# Fitting a minibinder to a mixed surface on a phosphatase domain

How do you cover a nonpolar patch without stranding the charges beside it? That was the problem at this site on a tyrosine-specific protein phosphatase domain-containing protein from Actinomycetota, where methionine and phenylalanine lay among aspartates.

The target sequence: MSTWNTTGGIHEIPLPGVSGRLMLCGKHFVGPDVESTRALLTDATIVCLVQRHELEHRYDEYVQWLDNNADSYAIWLPIADLDAPSLQSGVDLCEMIEGGVRAGHGFIVHCAAGIGRSGTIAVAVLMLLGLSCDDAITHVRSHRPMAGPETGAQTDFLRAFEKYLSDR

The starting 80-residue minibinder: MKKEKLREILKNHEEGEKFLKETRKRVKDKRLRRKFVLLEIKNRAVMKIKDEEERKKKLEELLKEFEEFLKELEEFEKKQ

Structure prediction before any mutation:
């Protein structure tokens, strides 16, 4: 159930050529009830991109759930606000998501607002599925307003990711 | 581990979760951990297939991947 005005909502990012699904949201959508959020894609894996301090005291039950389910029902890759993962961590995460969606699995990727950090990961996943970086950015933005790289660090990560894809 | 035993373990939710949790502790190599996490994800996708014939076919493919992974894990552990 969406509480768009207080959470920023949740939006699906269509994935060409695969049966798996991908949604983006912010922490205020997933934090109150992770199981209701996961149920939107039946049994989605949660990809959490925020640091622990961004959740503690407000979403302590969600933090406990993340601690209990990391590397199983959750993948927790903390990224500082306005920043990007290392290339290696980003590649590892995005290739896991790619493999999962090709197998028909659903993922819900979130950061604080579900815009910058999460949008950047969604762009990288679309690049793995064959879109150019610019087309992937356009695709993400057209399905979740404002989503995508917001900072130089995030753009730099996507350029490094693009080079990684070219060189492999 | 033989595919027949692994099939039996994964069919039982409680035994399957215990097996996966214990196996996860053994996986210290980054590359192998990535492979294992993806295998767990594929297992969940397979278990949601409604058509019984398709689910059985996909499960057999997955069990081969698990078997190969476990051999890789054992080889890695021997080098330690």

Every structure and outcome here came from computation, with nothing measured at the bench.

Most contacts came from the binder's third helix, which set Val37, Leu38, Ile41 and Ala45 against the target amid Arg33, Arg34 and Arg44. Its second helix added hydrogen bonds from Glu17 and Arg24. Each trial mutated the best design so far, which we'll call the baseline.

## The contact face of the third helix

Think of our first trial, V37A/R44N, as a large downgrade to predicted binding. The binder's Val37 had rested on target Asp71 and Met96, while its Arg44 hydrogen-bonded to Thr45 and the Ser72 backbone. The variant could not be placed reliably, perhaps because both shorter side chains fell short of their partners.

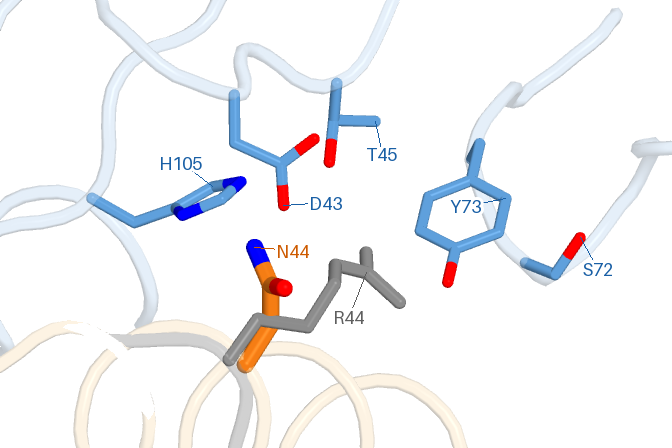
R44N, overlaid on the earlier pose, with the old side chain gray, the new one orange, and target residues including Thr45, Ser72 and Tyr73 blue. Each close-up shows one of several predicted models, with close polar atoms joined by dashes; a bond that most other predictions lack is treated as absent in the text.

With K30R/L38Q, predicted binding came out far weaker than the baseline's. Binder Lys30 had only grazed target Asp92, whereas Leu38 lay against the target's Gly99. Glutamine may have suited that flat spot poorly, but no dependable complex emerged to check.

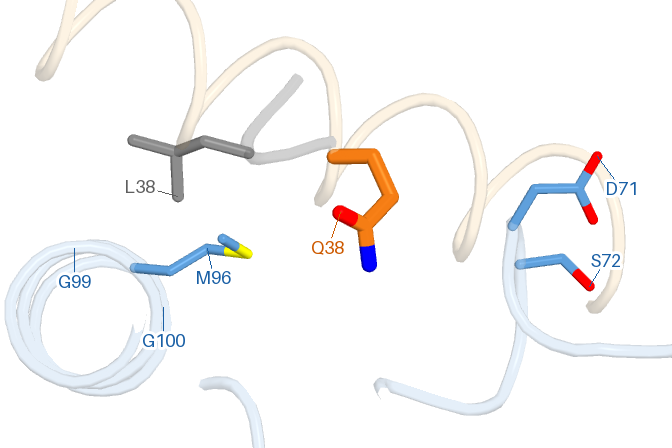
L38Q near target Met96, Gly99 and Gly100.

When R33G/I41T was made, computed binding dropped steeply, leaving the arrangement uncertain. Binder Arg33 had formed a salt bridge with target Asp71, and Ile41 had nestled against the target's His105 and Phe107. Losing either the charge or the nonpolar bulk could have been responsible.

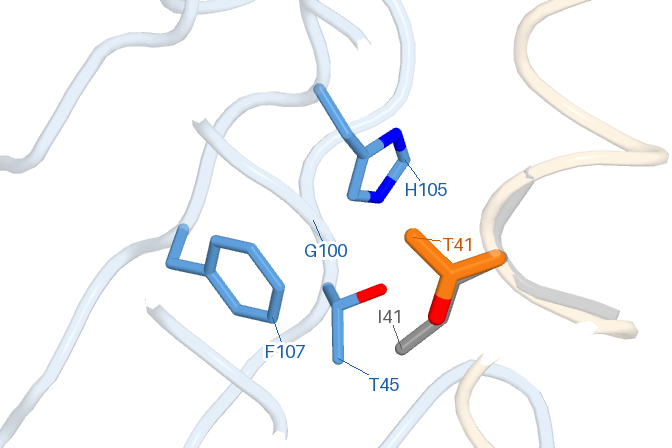
I41T, overlaid on the earlier pose, near target His105 and Phe107.

The binder carrying R34W/K42L/A45G outperformed the baseline in predicted binding. Its Arg34 had lain against target Met96 and paired with Asp92; Trp34 instead contacted Ile75 and Asp92, where a broad ring plausibly buried more surface. Binder Leu42 merely brushed target Gly99 and Ala103, Gly45 gave up alanine's contact with Ala103, and Arg44 lost its bond to target Thr45. All three mutations were carried forward and shared the credit.

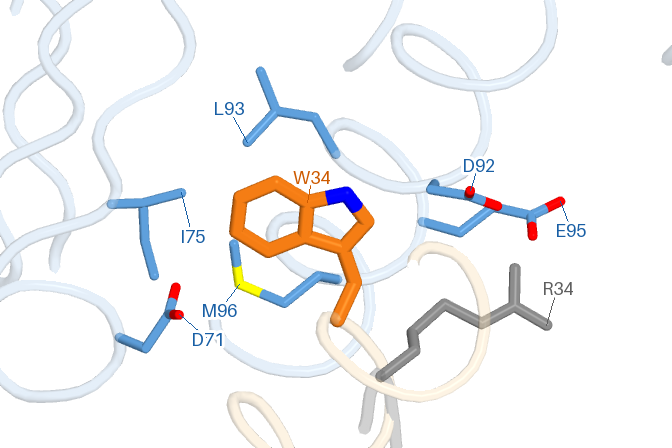
R34W near target Ile75, Asp92 and Met96.

Think of W34R/G45V as a step down in predicted binding from that new baseline. The restored Arg34 formed salt bridges with target Asp92 and Glu95 but lacked the ring's contact with Ile75, while binder Val45 reached target His105. Charge pairing may have been worth less than aromatic packing, or valine may have fitted awkwardly. Trp34 and Gly45 stayed.

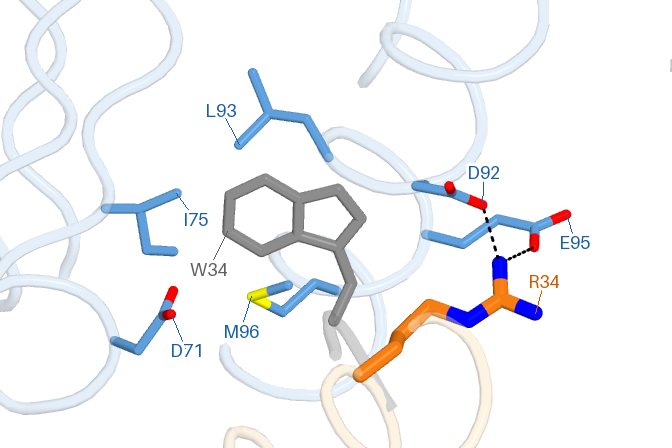
W34R near target Ile75, Asp92 and Glu95.

## The middle of the helix and its flanks

With R31Q/V37A, modelled binding came out much weaker, with no trustworthy placement. Binder Arg31 had only skimmed target Gln88 and Asp92, but Val37 had sat against the target's Asp71 and Ile75. That made valine's lost methyl groups the likelier cause.

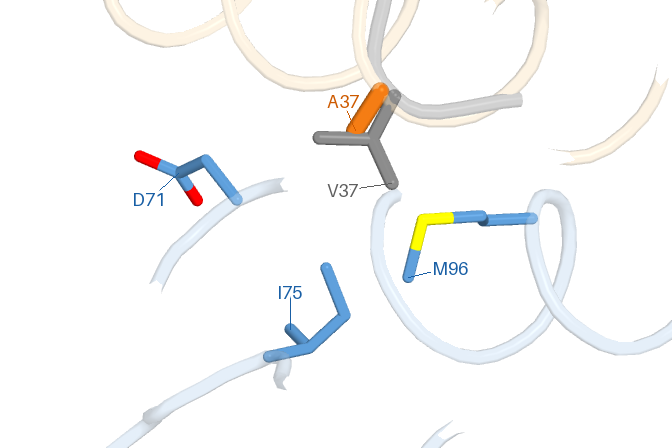
V37A near target Asp71, Ile75 and Met96.

When V37L/G45K went in, expected binding fell sharply. Leucine lengthened the side chain facing target Asp71 and Ile75, and lysine added bulk and charge where glycine had made no lasting contact. Crowding was plausible, though the geometry was too uncertain to tell.

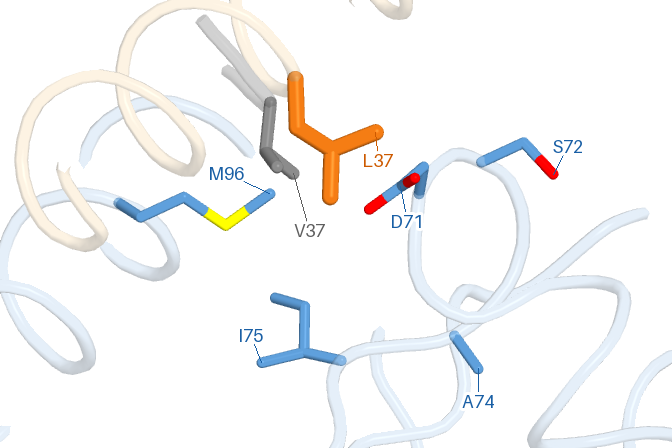
V37L near target Asp71, Ile75 and Met96.

The version bearing R31S/E40I badly underperformed the baseline in predicted binding and found no convincing position. Binder Arg31 had lightly touched target Gln88 and Asp92, as Glu40 had the target's Asp71. Such faint contacts did not explain the loss.

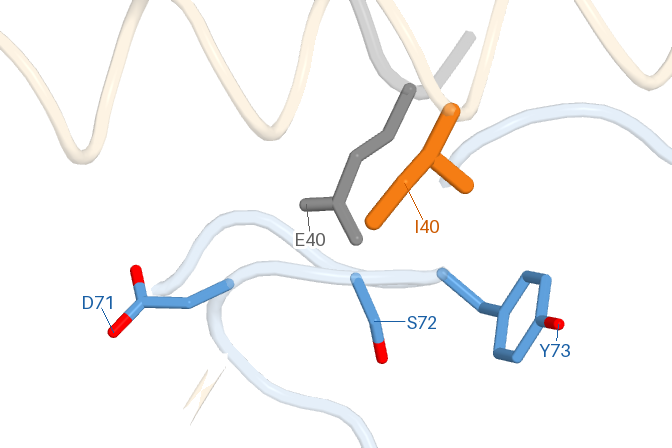
E40I near target Asp71, Ser72 and Tyr73.

Think of R31P/L38I/L42M as a major setback for computed binding. Of these binder positions, only Leu38 had made firm contact, with target Gly99. Proline could have disturbed the helix, or isoleucine's branching could have spoiled that fit; no reliable structure distinguished these possibilities.

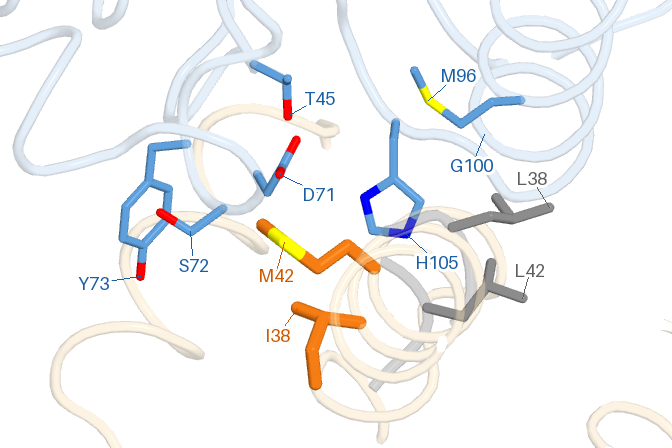
L38I/L42M, overlaid on the earlier pose, with target Met96, Gly100 and His105.

With L20R/L38R, predicted binding came out stronger. Position 20, on the binder's second helix, had no consistent target contact before or after. Arg38 lay against target Met96, where leucine had met Gly99, and the whole binder shifted. Its Trp34 and Ile41 also gained Met96, and its Glu17 hydrogen-bonded to target Tyr73.

The shift cost binder Val37 its contact with Ile75, and broke the salt bridges from binder Arg33 and Lys48 to target Asp71 and Asp43. Better coverage of methionine may have outweighed those losses. Both mutations joined the baseline.

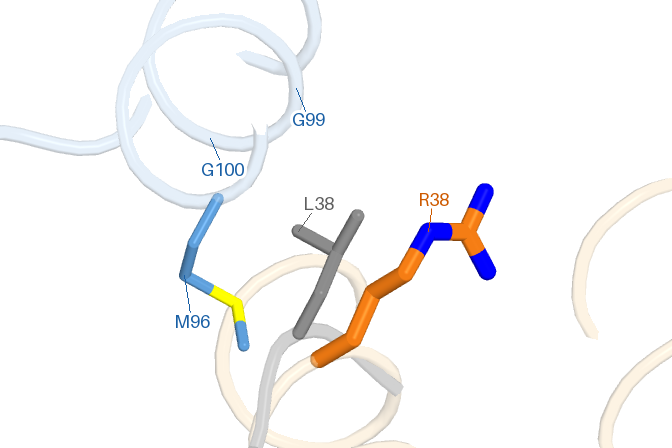
L38R near target Met96, Gly99 and Gly100.

## Facing the target's Met96 and His105

When V37F/I41T was introduced, modelled binding plunged. Both original side chains had touched target Met96, with Val37 also meeting Asp71, and Ile41 meeting His105 and Phe107. No clear complex formed in the prediction, possibly because one position was overfilled and the other underfilled.

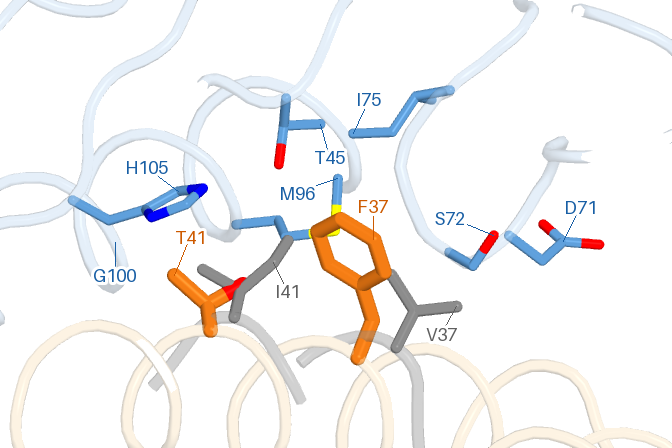
V37F/I41T near target Asp71, Met96 and His105.

The binder with R24Y/I41Q trailed far behind the baseline in expected binding, and its placement was doubtful. Arg24, on its second helix, had leaned on target Ser72. Glutamine put a polar amide where isoleucine had covered target Met96, His105 and Phe107, probably a poor exchange, though the tyrosine may also have hurt.

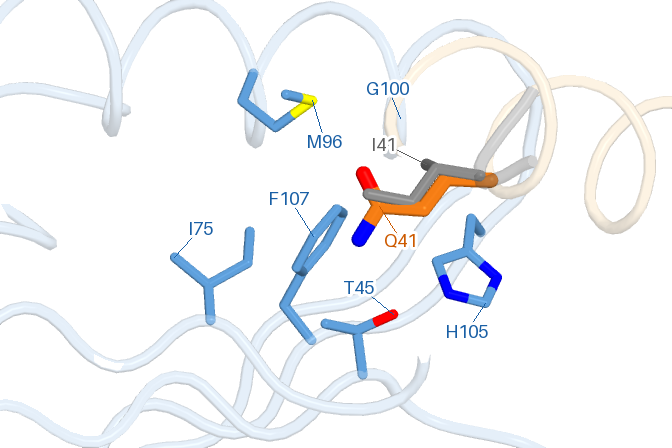
I41Q, overlaid on the earlier pose, near target Met96, His105 and Phe107.

Think of L42K/G45P as a severe downgrade in predicted affinity. Binder Leu42 and Gly45 had only brushed the target around Ala103, and the new contacts could not be established. Proline lacks the backbone hydrogen that a helix needs, so distortion was a reasonable suspicion.

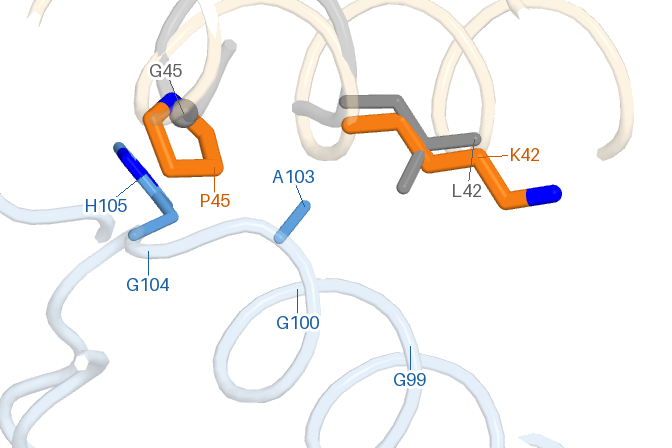
L42K/G45P, overlaid on the earlier pose, near target Gly99, Ala103 and His105.

With V37F/G45P, computed binding again came out far weaker, without a credible arrangement. A large ring replaced the valine against target Asp71 and Met96, and proline replaced the glycine beside Ala103, Gly104 and His105. Both had appeared in earlier losses, but neither was tested alone.

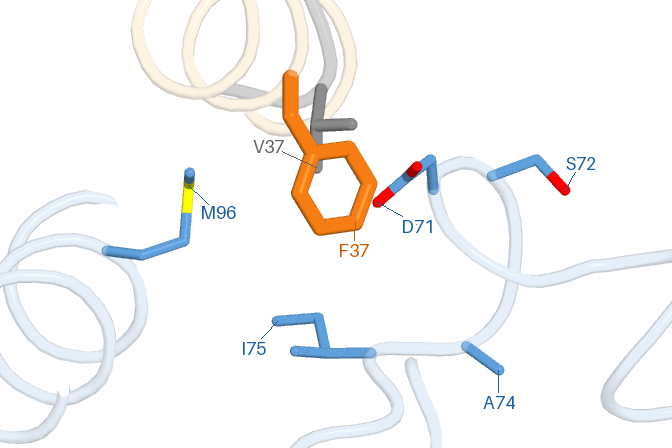
V37F near target Asp71, Ile75 and Met96.

## Around the target's Asp71 and Ala103

When V37T/V46I was made, predicted binding went up. Threonine, shaped like valine but bearing a hydroxyl, kept the contact with target Met96 while easing off Asp71. Binder Val46 had scarcely reached target Ala103; Ile46 made a backbone-to-backbone hydrogen bond with it, suggesting a subtly reseated helix.

The binder's Arg24 bonded to the Asp71 backbone and its Arg33 regained the salt bridge there, although Glu17 drew near the like charge of target Asp43. Both mutations were kept.

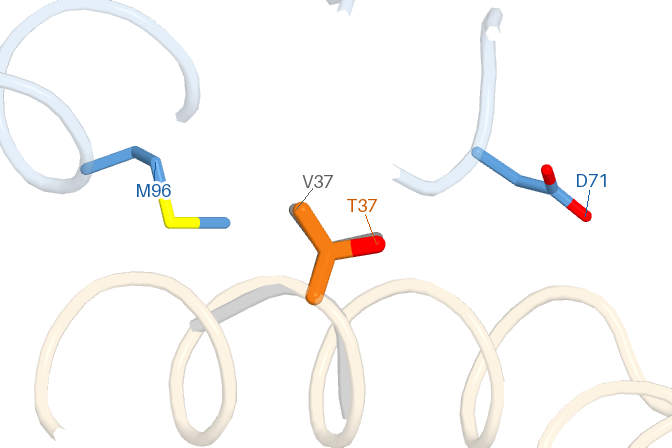
V37T near target Asp71 and Met96.

The design carrying F36H/E40G outperformed that baseline in modelled binding and replaced it. Binder position 36 had no persistent target contact with either side chain, and Gly40 lost glutamate's glancing contact with target Asp71 and Ser72. Removing a negative charge near Asp71 may have eased repulsion, but the contacts alone did not explain the gain.

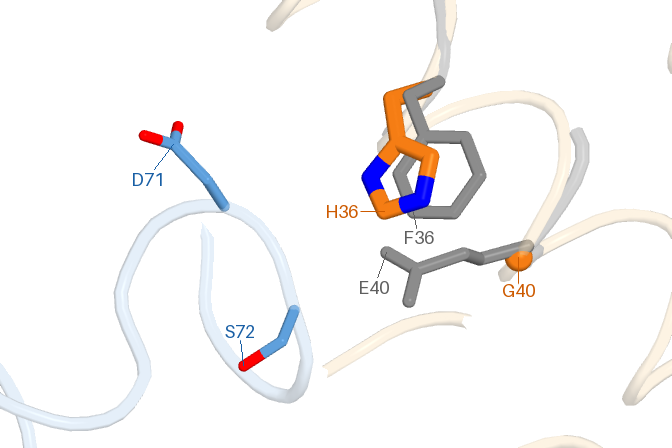
F36H/E40G with target Asp71 and Ser72.

## The whole interface

That design was the best overall, with a confidently modelled interface and far better predicted binding than the start. It carried L20R/R34W/F36H/V37T/L38R/E40G/K42L/A45G/V46I.

Its sequence: MKKEKLREILKNHEEGEKFRKETRKRVKDKRLRWKHTRLGILNRGIMKIKDEEERKKKLEELLKEFEEFLKELEEFEKKQ

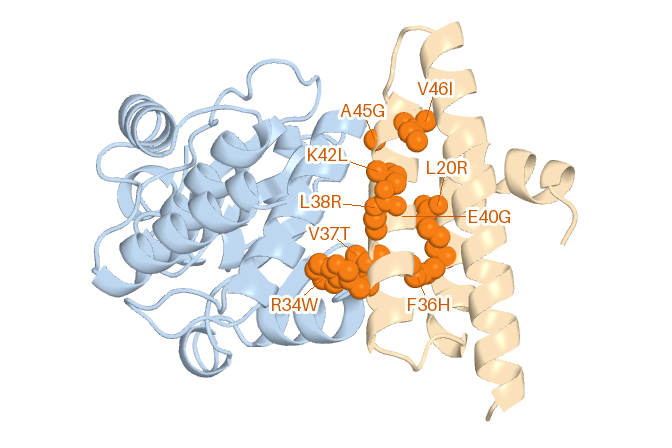
The final complex, with the target pale blue, the binder pale orange, and side chains that differ from the start as orange spheres.

So what did this target want? Mutations always came in groups, so preferences at single positions remain inferences. The predictions favored surrounding target Met96 with binder positions 34, 37, 38 and 41. At 34, that meant a broad aromatic ring, which also reached target Ile75, Asp92 and Leu93. At 37, it meant a compact, branched residue, with threonine ultimately hydrogen-bonding to the Asp71 backbone. Position 38 suited arginine's long side chain, and 41 suited a nonpolar isoleucine that also met target His105 and Phe107.

Around that center, the favored design placed polar partners. Binder Arg33 and Lys48 paired with target Asp71 and Asp43, and binder Glu17 and Arg44 engaged target Tyr73. The target's backbone took hydrogen bonds at Ala70, Arg102 and Ala103 with the binder's Arg24, Lys58 and Ile46 backbone, respectively.

Finally, the predictions favored glycine at binder positions 40 and 45, and went against designs that shrank or enlarged position 37, made position 41 polar, or put proline in the third helix.